A nanobody against chorismate mutase, variant by variant

The surface this nanobody covered ran from the target's proline-rich N-terminal tail, across a strand and its adjoining loop, to a patch of aspartates and alanines. The target was a chorismate mutase from an unclassified cyanobacterium. All structures and outcomes here were computed, with each sequence change judged from a predicted interface and nothing measured.

The target sequence: MSPPYIAPLRAVRGAITLDTDSPKAMAEAVGELVGSLMRQNHIDAADIVSAFFTVTADITQANPATAIRLVRPDWQHVPMLCSQEPQIQGGLELCVRVLLQWYERMDHQVPSPTPLQGAVPVYLKGASRLRPDLT

The starting nanobody: QVQLVESGGGLVRTGGSLRLSCAASGSISSNDAMKWYRQAPGLQREWIATIYSGGFVKYASSVEGRFTGSRENEETVYLYLNNLEPEDTAVYYCEVLVLATRLVYWGQGTQVTVSS

Modelled complex:
Amino acid sequence: MSPPYIAPLRAVRGAITLDTDSPKAMAEAVGELVGSLMRQNHIDAADIVSAFFTVTADITQANPATAIRLVRPDWQHVPMLCSQEPQIQGGLELCVRVLLQWYERMDHQVPSPTPLQGAVPVYLKGASRLRPDLT
Amino acid sequence: QVQLVESGGGLVRTGGSLRLSCAASGSISSNDAMKWYRQAPGLQREWIATIYSGGFVKYASSVEGRFTGSRENEETVYLYLNNLEPEDTAVYYCEVLVLATRLVYWGQGTQVTVSS
């Protein structure tokens, strides 16, 4: 019987913009954003501690937390909240952001040698303007 | 503390089938997904399947279509191994990450041996 070990906590942010304020556009956008975050960070939904979404005030037709459960069956039990982000002049329109926290597993992967290098953030569509350094 | 006990391994001929069981004891939540791994001699441990509390199961591409996972309750999962090949010979482990404590537990494993 192997001894238990402690999984380190990791966190990452991402954002994407919608083409239009609709339930379909929301489902496509959060599916793409979450899918990219999970792939690039090797995240299993089973290991997600929480996801916190924000939307800009111009998004009124769909909740990103509801939308992601419709397109990802592995997210059914992920604890989620969604809030409206502050309205700041010059901010992006139709923007969804997420803060994702998960436990990292020792899964026969080569351990990261860079303890300061966190997760890989993802900024898509119009949100890529927030982090042009990430391309 | 959580203890995981795998069972149901054995010797089987190519094309045969087995049912593996993993029973957990201790504080496990319905939100704690249970996973199956295997390790063949001289190889790294390989993820096989994740069985979510809602009954959804995700599979590694190497076993999809041949292996089926299911969850009886919060503490017990199964892995049905069908159309076994000699390359499926390994020790099969279950694992759980308990979200409330962030501790990862492994069972002792159960040996599956597929003979030609």

Numbering is sequential along each chain, without an antibody scheme. At the start, the binder's CDR3 lay along target residues P4 to A7 and against target Y103 and R105, while CDR1 and CDR2 faced target D44 to D47 and R72 to H77. Every substitution was in the binder, and each variant was built on and compared with the best design so far, the incumbent.

The first variant combined L97->M, R102->Q, V104->N and Y105->S, and predicted binding was greatly reduced. In CDR3, L97 had rested against target Y103 and R105, while R102, V104 and Y105 lined the target's tail. No reliable pose emerged. Polar replacements may have suited that greasy stretch poorly, though no single one could be blamed.

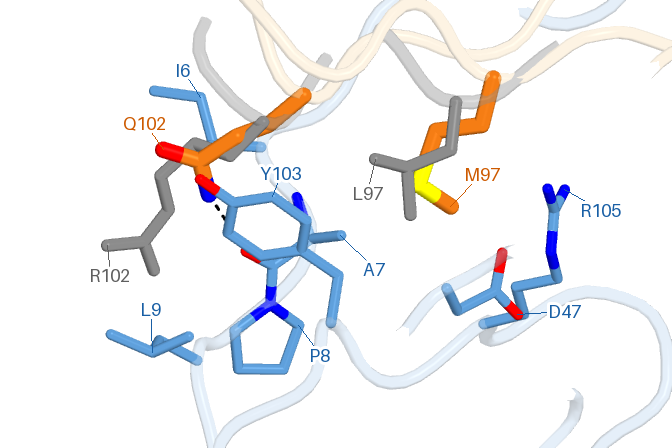
R102->Q and L97->M are shown near target I6, A7, Y103 and R105, with old side chains gray, new ones orange and target residues blue. These views use one predicted model apiece and draw its polar contacts as dashes; the text follows the consensus of the predictions, so the two can differ.

With Y52->H and R102->K, predicted binding was essentially unchanged. In CDR2, histidine kept the tyrosine's contacts with target A45, A46 and D74 but lost its hydrogen bond to D44. Lysine kept the backbone pairing with target A7 and the contact with Y103, giving up I6 and arginine's side-chain bond to A7. The lost contacts seemed dispensable.

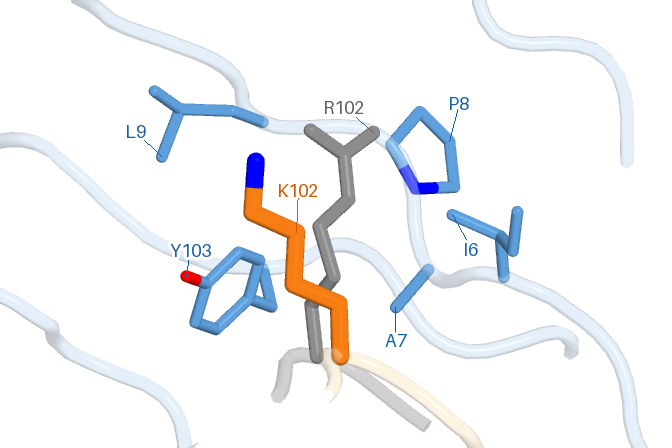
R102->K is shown with target I6, A7 and Y103.

L99->I with Y105->W left predicted binding about the same. Isoleucine still touched target Y103, although the backbone hydrogen bond to it disappeared. Tryptophan lay against target P4 as tyrosine had, presumably because either flat ring can cover a proline.

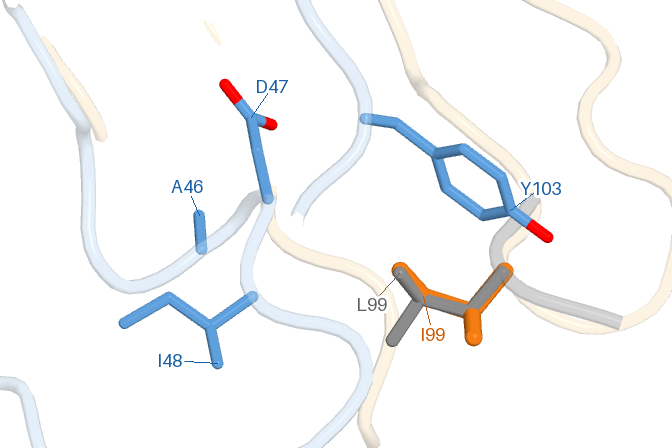
L99->I is shown with target A46, D47, I48 and Y103.

Next came K58->R, L97->I, L103->W and Y105->W, which reduced predicted binding. Position 58 in CDR2 stayed positive beside target R72, and W105 had already been tolerated. That cast some suspicion on the reshaped leucines, L97 against target Y103 and R105 and binder L103 against target I6, but there was no dependable pose to check.

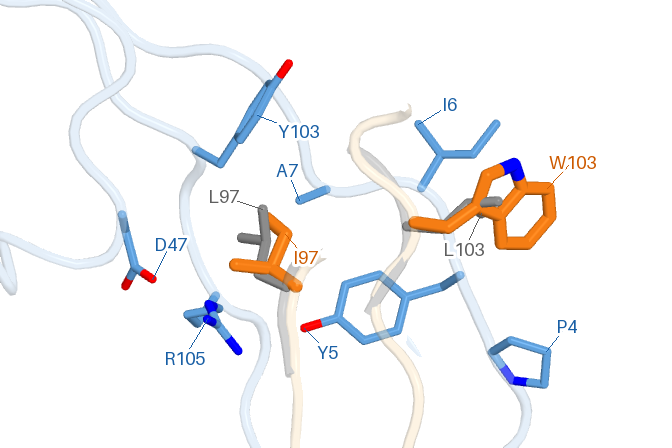
L97->I and L103->W are shown with target I6, Y103 and R105.

For T50->K with Y105->D, predicted binding was again reduced, and the placement became uncertain. T50 in CDR2 had hydrogen-bonded to target D44. Lysine offered a complementary charge but may have been too long, while aspartate was an unlikely partner for the nonpolar ring of target P4.

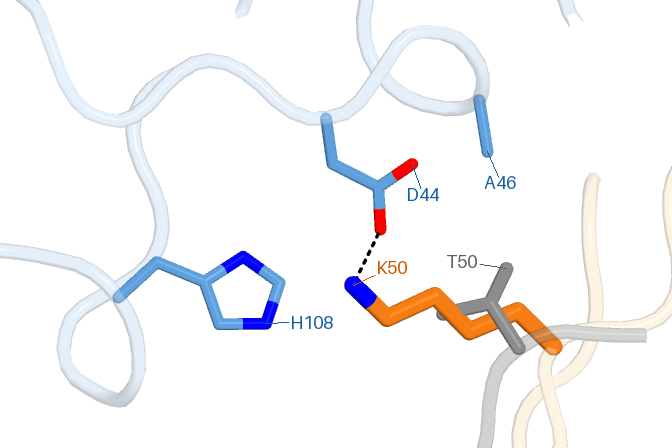
T50->K is shown with target D44, A46 and H108.

Pairing R102->Y with Y105->H sharply reduced predicted binding. Both residues had lined the target's tail, R102 at I6 and A7 and Y105 at P4. A rigid ring may have fitted badly where a flexible arginine had been, but the complex was too uncertain to separate the two effects.

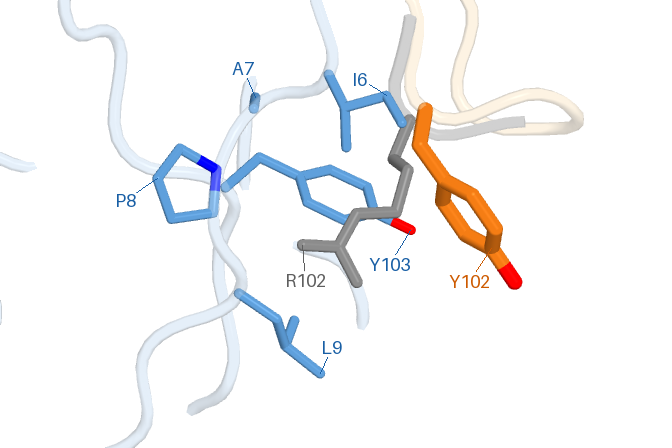
R102->Y is shown with target I6, A7 and Y103.

Another variant carried N31->Y, G54->T, F56->S and L97->D, and predicted binding was much reduced, with no settled pose. N31 in CDR1 had hydrogen-bonded to target H77, which G54 only grazed. F56 in CDR2 had covered target P73 and D74. Removing that ring and putting a charge where L97 met target Y103 could each have cost nonpolar packing.

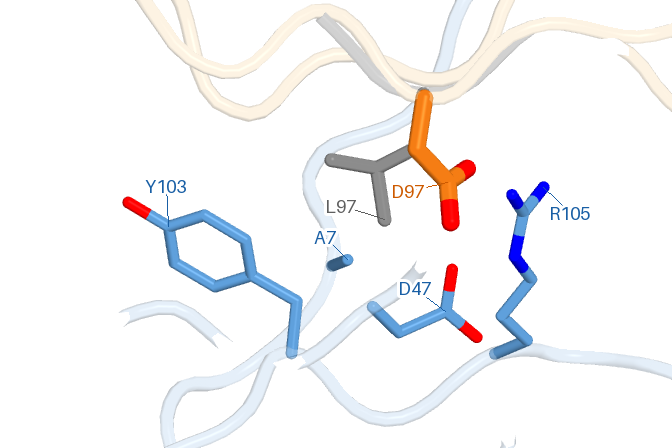
L97->D is overlaid on the earlier pose beside target Y103 and R105.

N31->L, T50->N, R102->V and Y105->F together reduced predicted binding severely. Leucine could not repeat N31's side-chain hydrogen bond to target H77, nor valine R102's to target A7, and T50's link to target D44 was altered too. Phenylalanine kept a ring for target P4. Without a trustworthy pose, the cause stayed open.

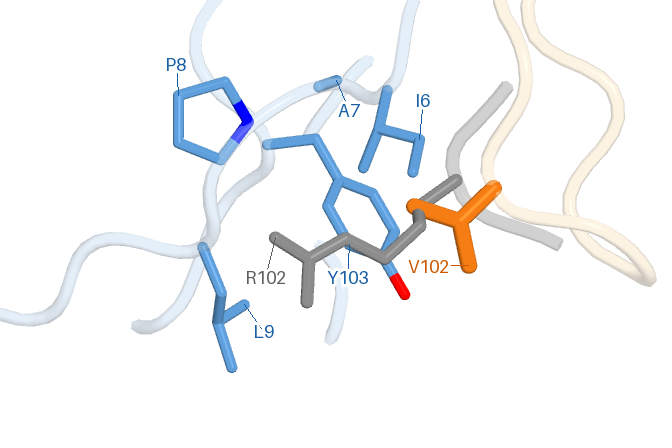
R102->V is shown with target I6, A7 and Y103.

With T50->N, Y52->R, S53->N and R102->T came another large reduction in predicted binding. The CDR2 residues had hydrogen-bonded to target D44 and H77, and threonine lacked arginine's reach along the target's tail. The replacements were all polar, yet no clear pose formed, perhaps because hydrogen bonds also need the right geometry.

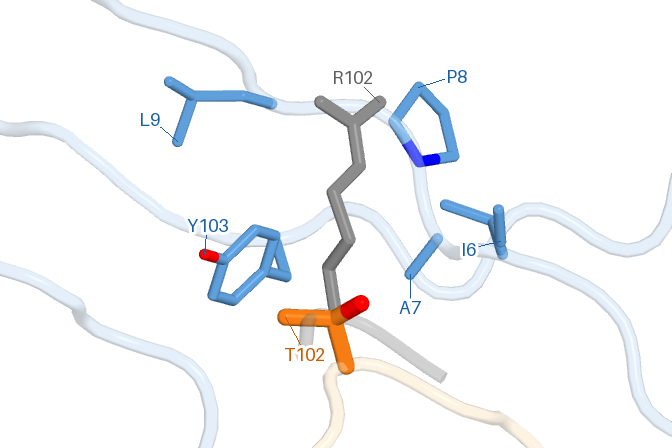
R102->T is shown with target I6, A7 and Y103.

Combining K58->R, L97->D and R102->M left predicted binding far below the incumbent's and the pose unresolved. Aspartate might have paired with target R105, but it removed the leucine that lay against both R105 and Y103. Methionine kept much of R102's length without its charge, and position 58 remained positive near target R72.

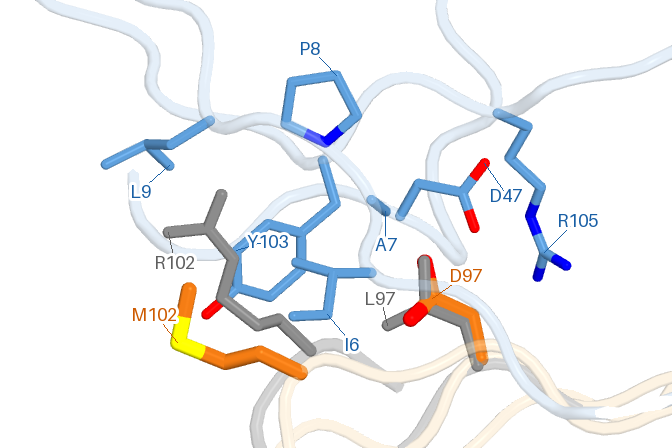
R102->M and L97->D are overlaid on the earlier pose near target A7, Y103 and R105.

When L97->Y was joined by L103->F, predicted binding was strongly reduced. These CDR3 leucines had met target Y103 and R105, and target I6, respectively. Both replacements were largely hydrophobic, so shape or bulk was the likelier problem, although no credible pose showed a clash.

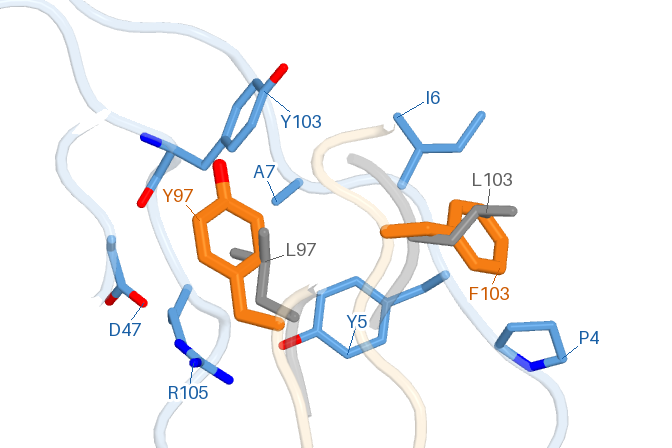
L97->Y and L103->F are overlaid on the earlier pose with target I6, Y103 and R105.

T50->R and F56->S reduced predicted binding and left the placement in doubt. As with lysine, a long positive side chain facing target D44 brought no evident benefit. Serine also removed the cover over target P73 and D74, so either substitution could have been responsible.

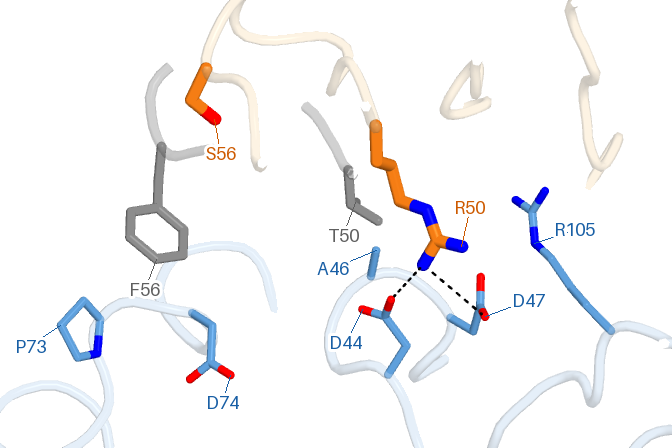
T50->R and F56->S are shown with target D44, P73 and D74.

After M34->I, V57->T and L99->P, predicted binding was effectively unchanged. Positions 34 in CDR1 and 57 in CDR2 made no consistent target contact before or after. Proline lost L99's hydrogen bond and only brushed target Y103. New contacts elsewhere, including a salt bridge from binder K58 to target D74, may have compensated. The starting design remained the incumbent.

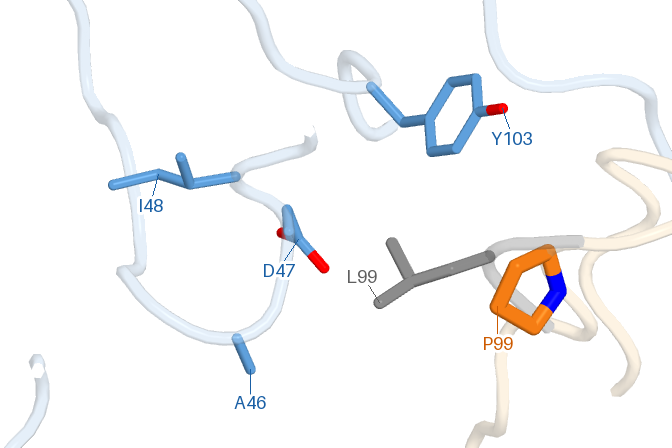
L99->P is shown with target A46, D47, I48 and Y103.

The combination of G54->Y, F56->S and R102->M greatly reduced predicted binding. It added bulk near target H77, took the ring away from target P73 and D74, and removed the arginine beside target A7. With no convincing pose, these effects could not be disentangled.

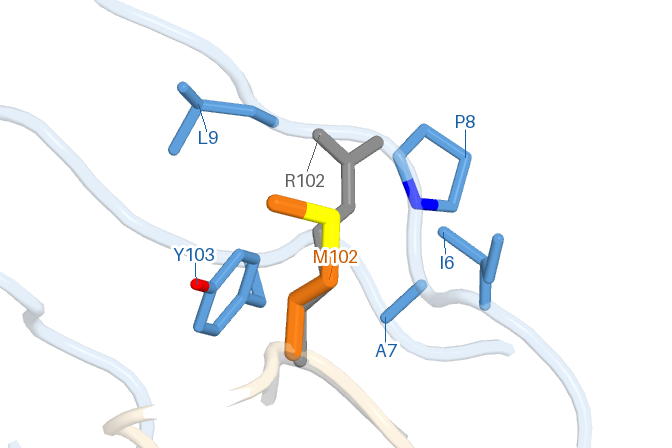
R102->M is shown with target I6, A7 and Y103.

F56->L with Y105->I improved predicted binding. Leucine still covered target P73 and D74, suggesting that a sizeable nonpolar group sufficed, while isoleucine hardly reached target P4. Binder K58 gained a salt bridge to target D74 and binder Y93 met target M1, but the K35 bridge to target D47 and the T50 bond to target D44 vanished. These trades did not clearly explain the gain. This variant became the incumbent.

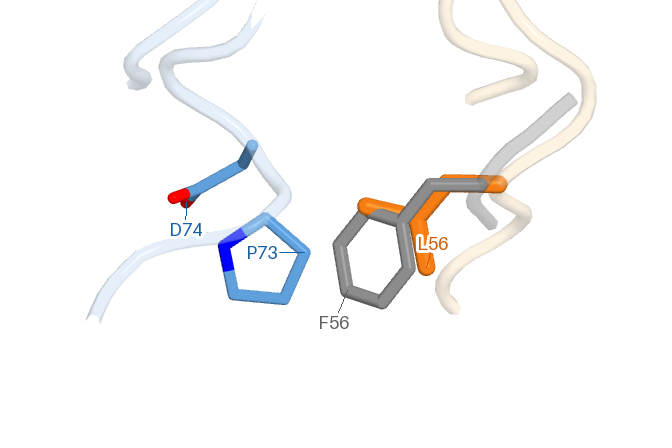
F56->L is shown with target P73 and D74.

On that background, K35->W, L56->F and L99->R improved predicted binding, and all were carried forward. K35 in CDR1 had formed a salt bridge with target D44 but sat near the like-charged target R105. Tryptophan hydrogen-bonded to D44 and nestled against D44, A46 and R105, plausibly relieving that repulsion. R99 exchanged target Y103 for hydrogen bonds to the backbone of target A46 and I48, whose carbonyls would suit arginine. F56 kept the contacts with target P73 and D74, and binder T50 regained its bond to D44. The credit could not be divided.

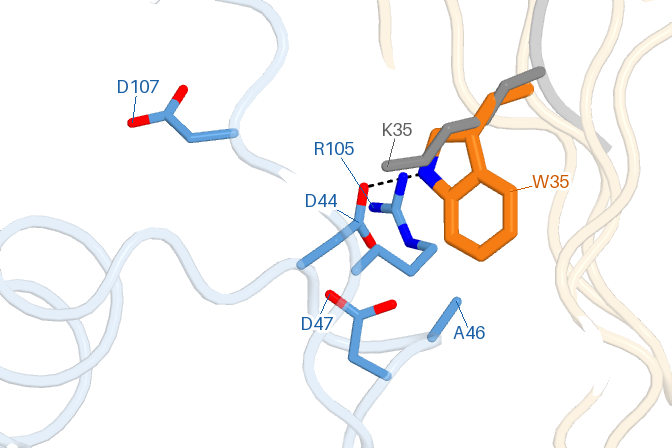
K35->W is shown with target D44, A46 and R105.

W35->M, Y52->Q, G54->N and I105->Y then improved predicted binding, giving a new incumbent. Methionine stayed against target D44 and R105 without a hydrogen bond, suggesting that uncharged packing was enough. Glutamine traded tyrosine's contacts around target D44 to A46 for a hydrogen bond to the backbone of target D74. N54 just skimmed target Q76, and tyrosine again covered target P4. Framework R45 engaged target M106 and D107, while binder K58 lost its salt bridge. No substitution's share was isolated.

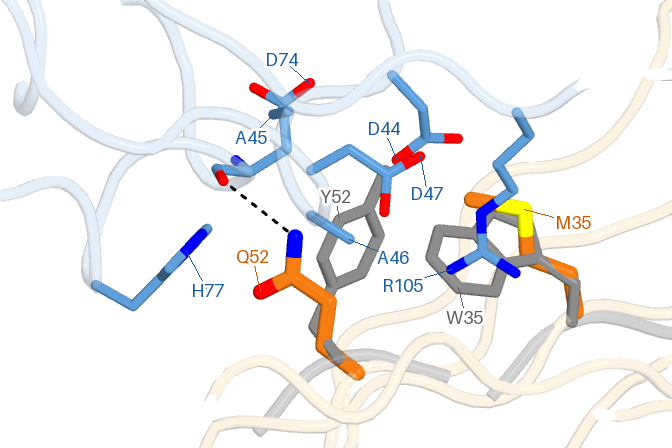
Y52->Q and W35->M are shown with target D44, A46, D74 and R105.

With V96->Q and R102->L, predicted binding was reduced. Position 96 in CDR3 only grazed target R105 either way. Leucine kept the backbone pairing with target A7 and the contact with Y103, but lost I6 and the side-chain bond to A7. The tolerated lysine had done the same, so those losses alone did not explain the result. The missing positive charge may have mattered, or Q96 may have disturbed the loop.

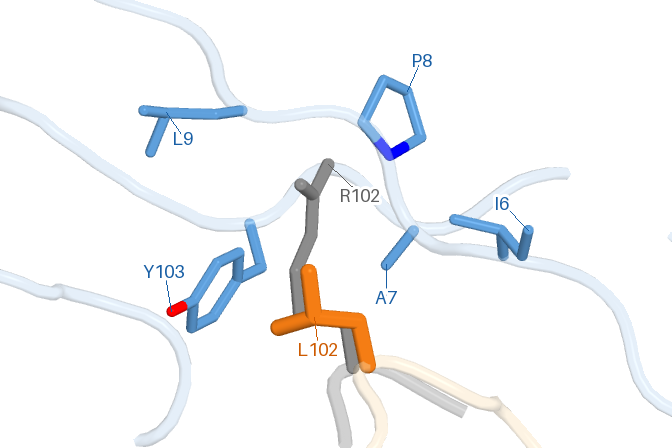
R102->L is shown with target I6, A7 and Y103.

The best design overall was therefore the incumbent that preceded this variant. It differed from the start by K35->M, Y52->Q, G54->N and L99->R, with F56 and Y105 restored. Its interface was modelled with confidence, and its predicted binding was greatly improved over the start.

Its sequence: QVQLVESGGGLVRTGGSLRLSCAASGSISSNDAMMWYRQAPGLQREWIATIQSNGFVKYASSVEGRFTGSRENEETVYLYLNNLEPEDTAVYYCEVLVRATRLVYWGQGTQVTVSS

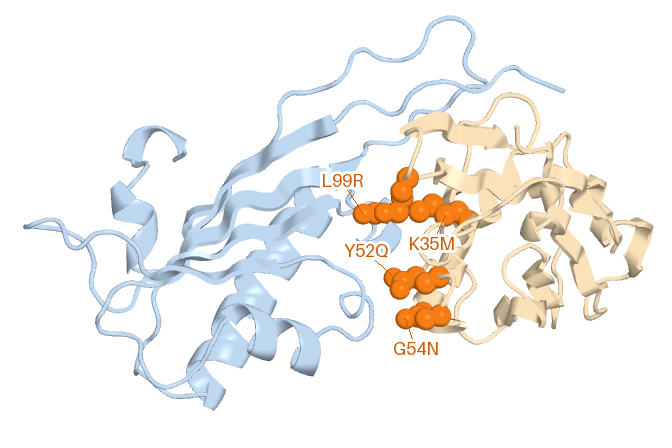
The whole final complex is shown with the target pale blue, the binder pale orange and side chains that differ from the start as orange spheres.

The predictions favored a binder that paired its backbone with target Y5 and A7 through V104 and R102, with nonpolar L103, Y105 and W106 along the tail. They favored leucine at binder position 97 against target Y103 and R105, and E95 to bridge to that arginine. Around target D44, the preferred arrangement was a small T50 and an uncharged, sizeable residue at 35. Binder R99 and Q52 supplied hydrogen bonds to the target's backbone, and phenylalanine or leucine at 56 covered target P73 and D74.

The predictions argued against uncharged residues at binder position 102, long positive ones at 50, serine at 56, small polar ones at 105, and replacing either L97 or L103. Since substitutions always came in groups, each of these preferences remains an inference.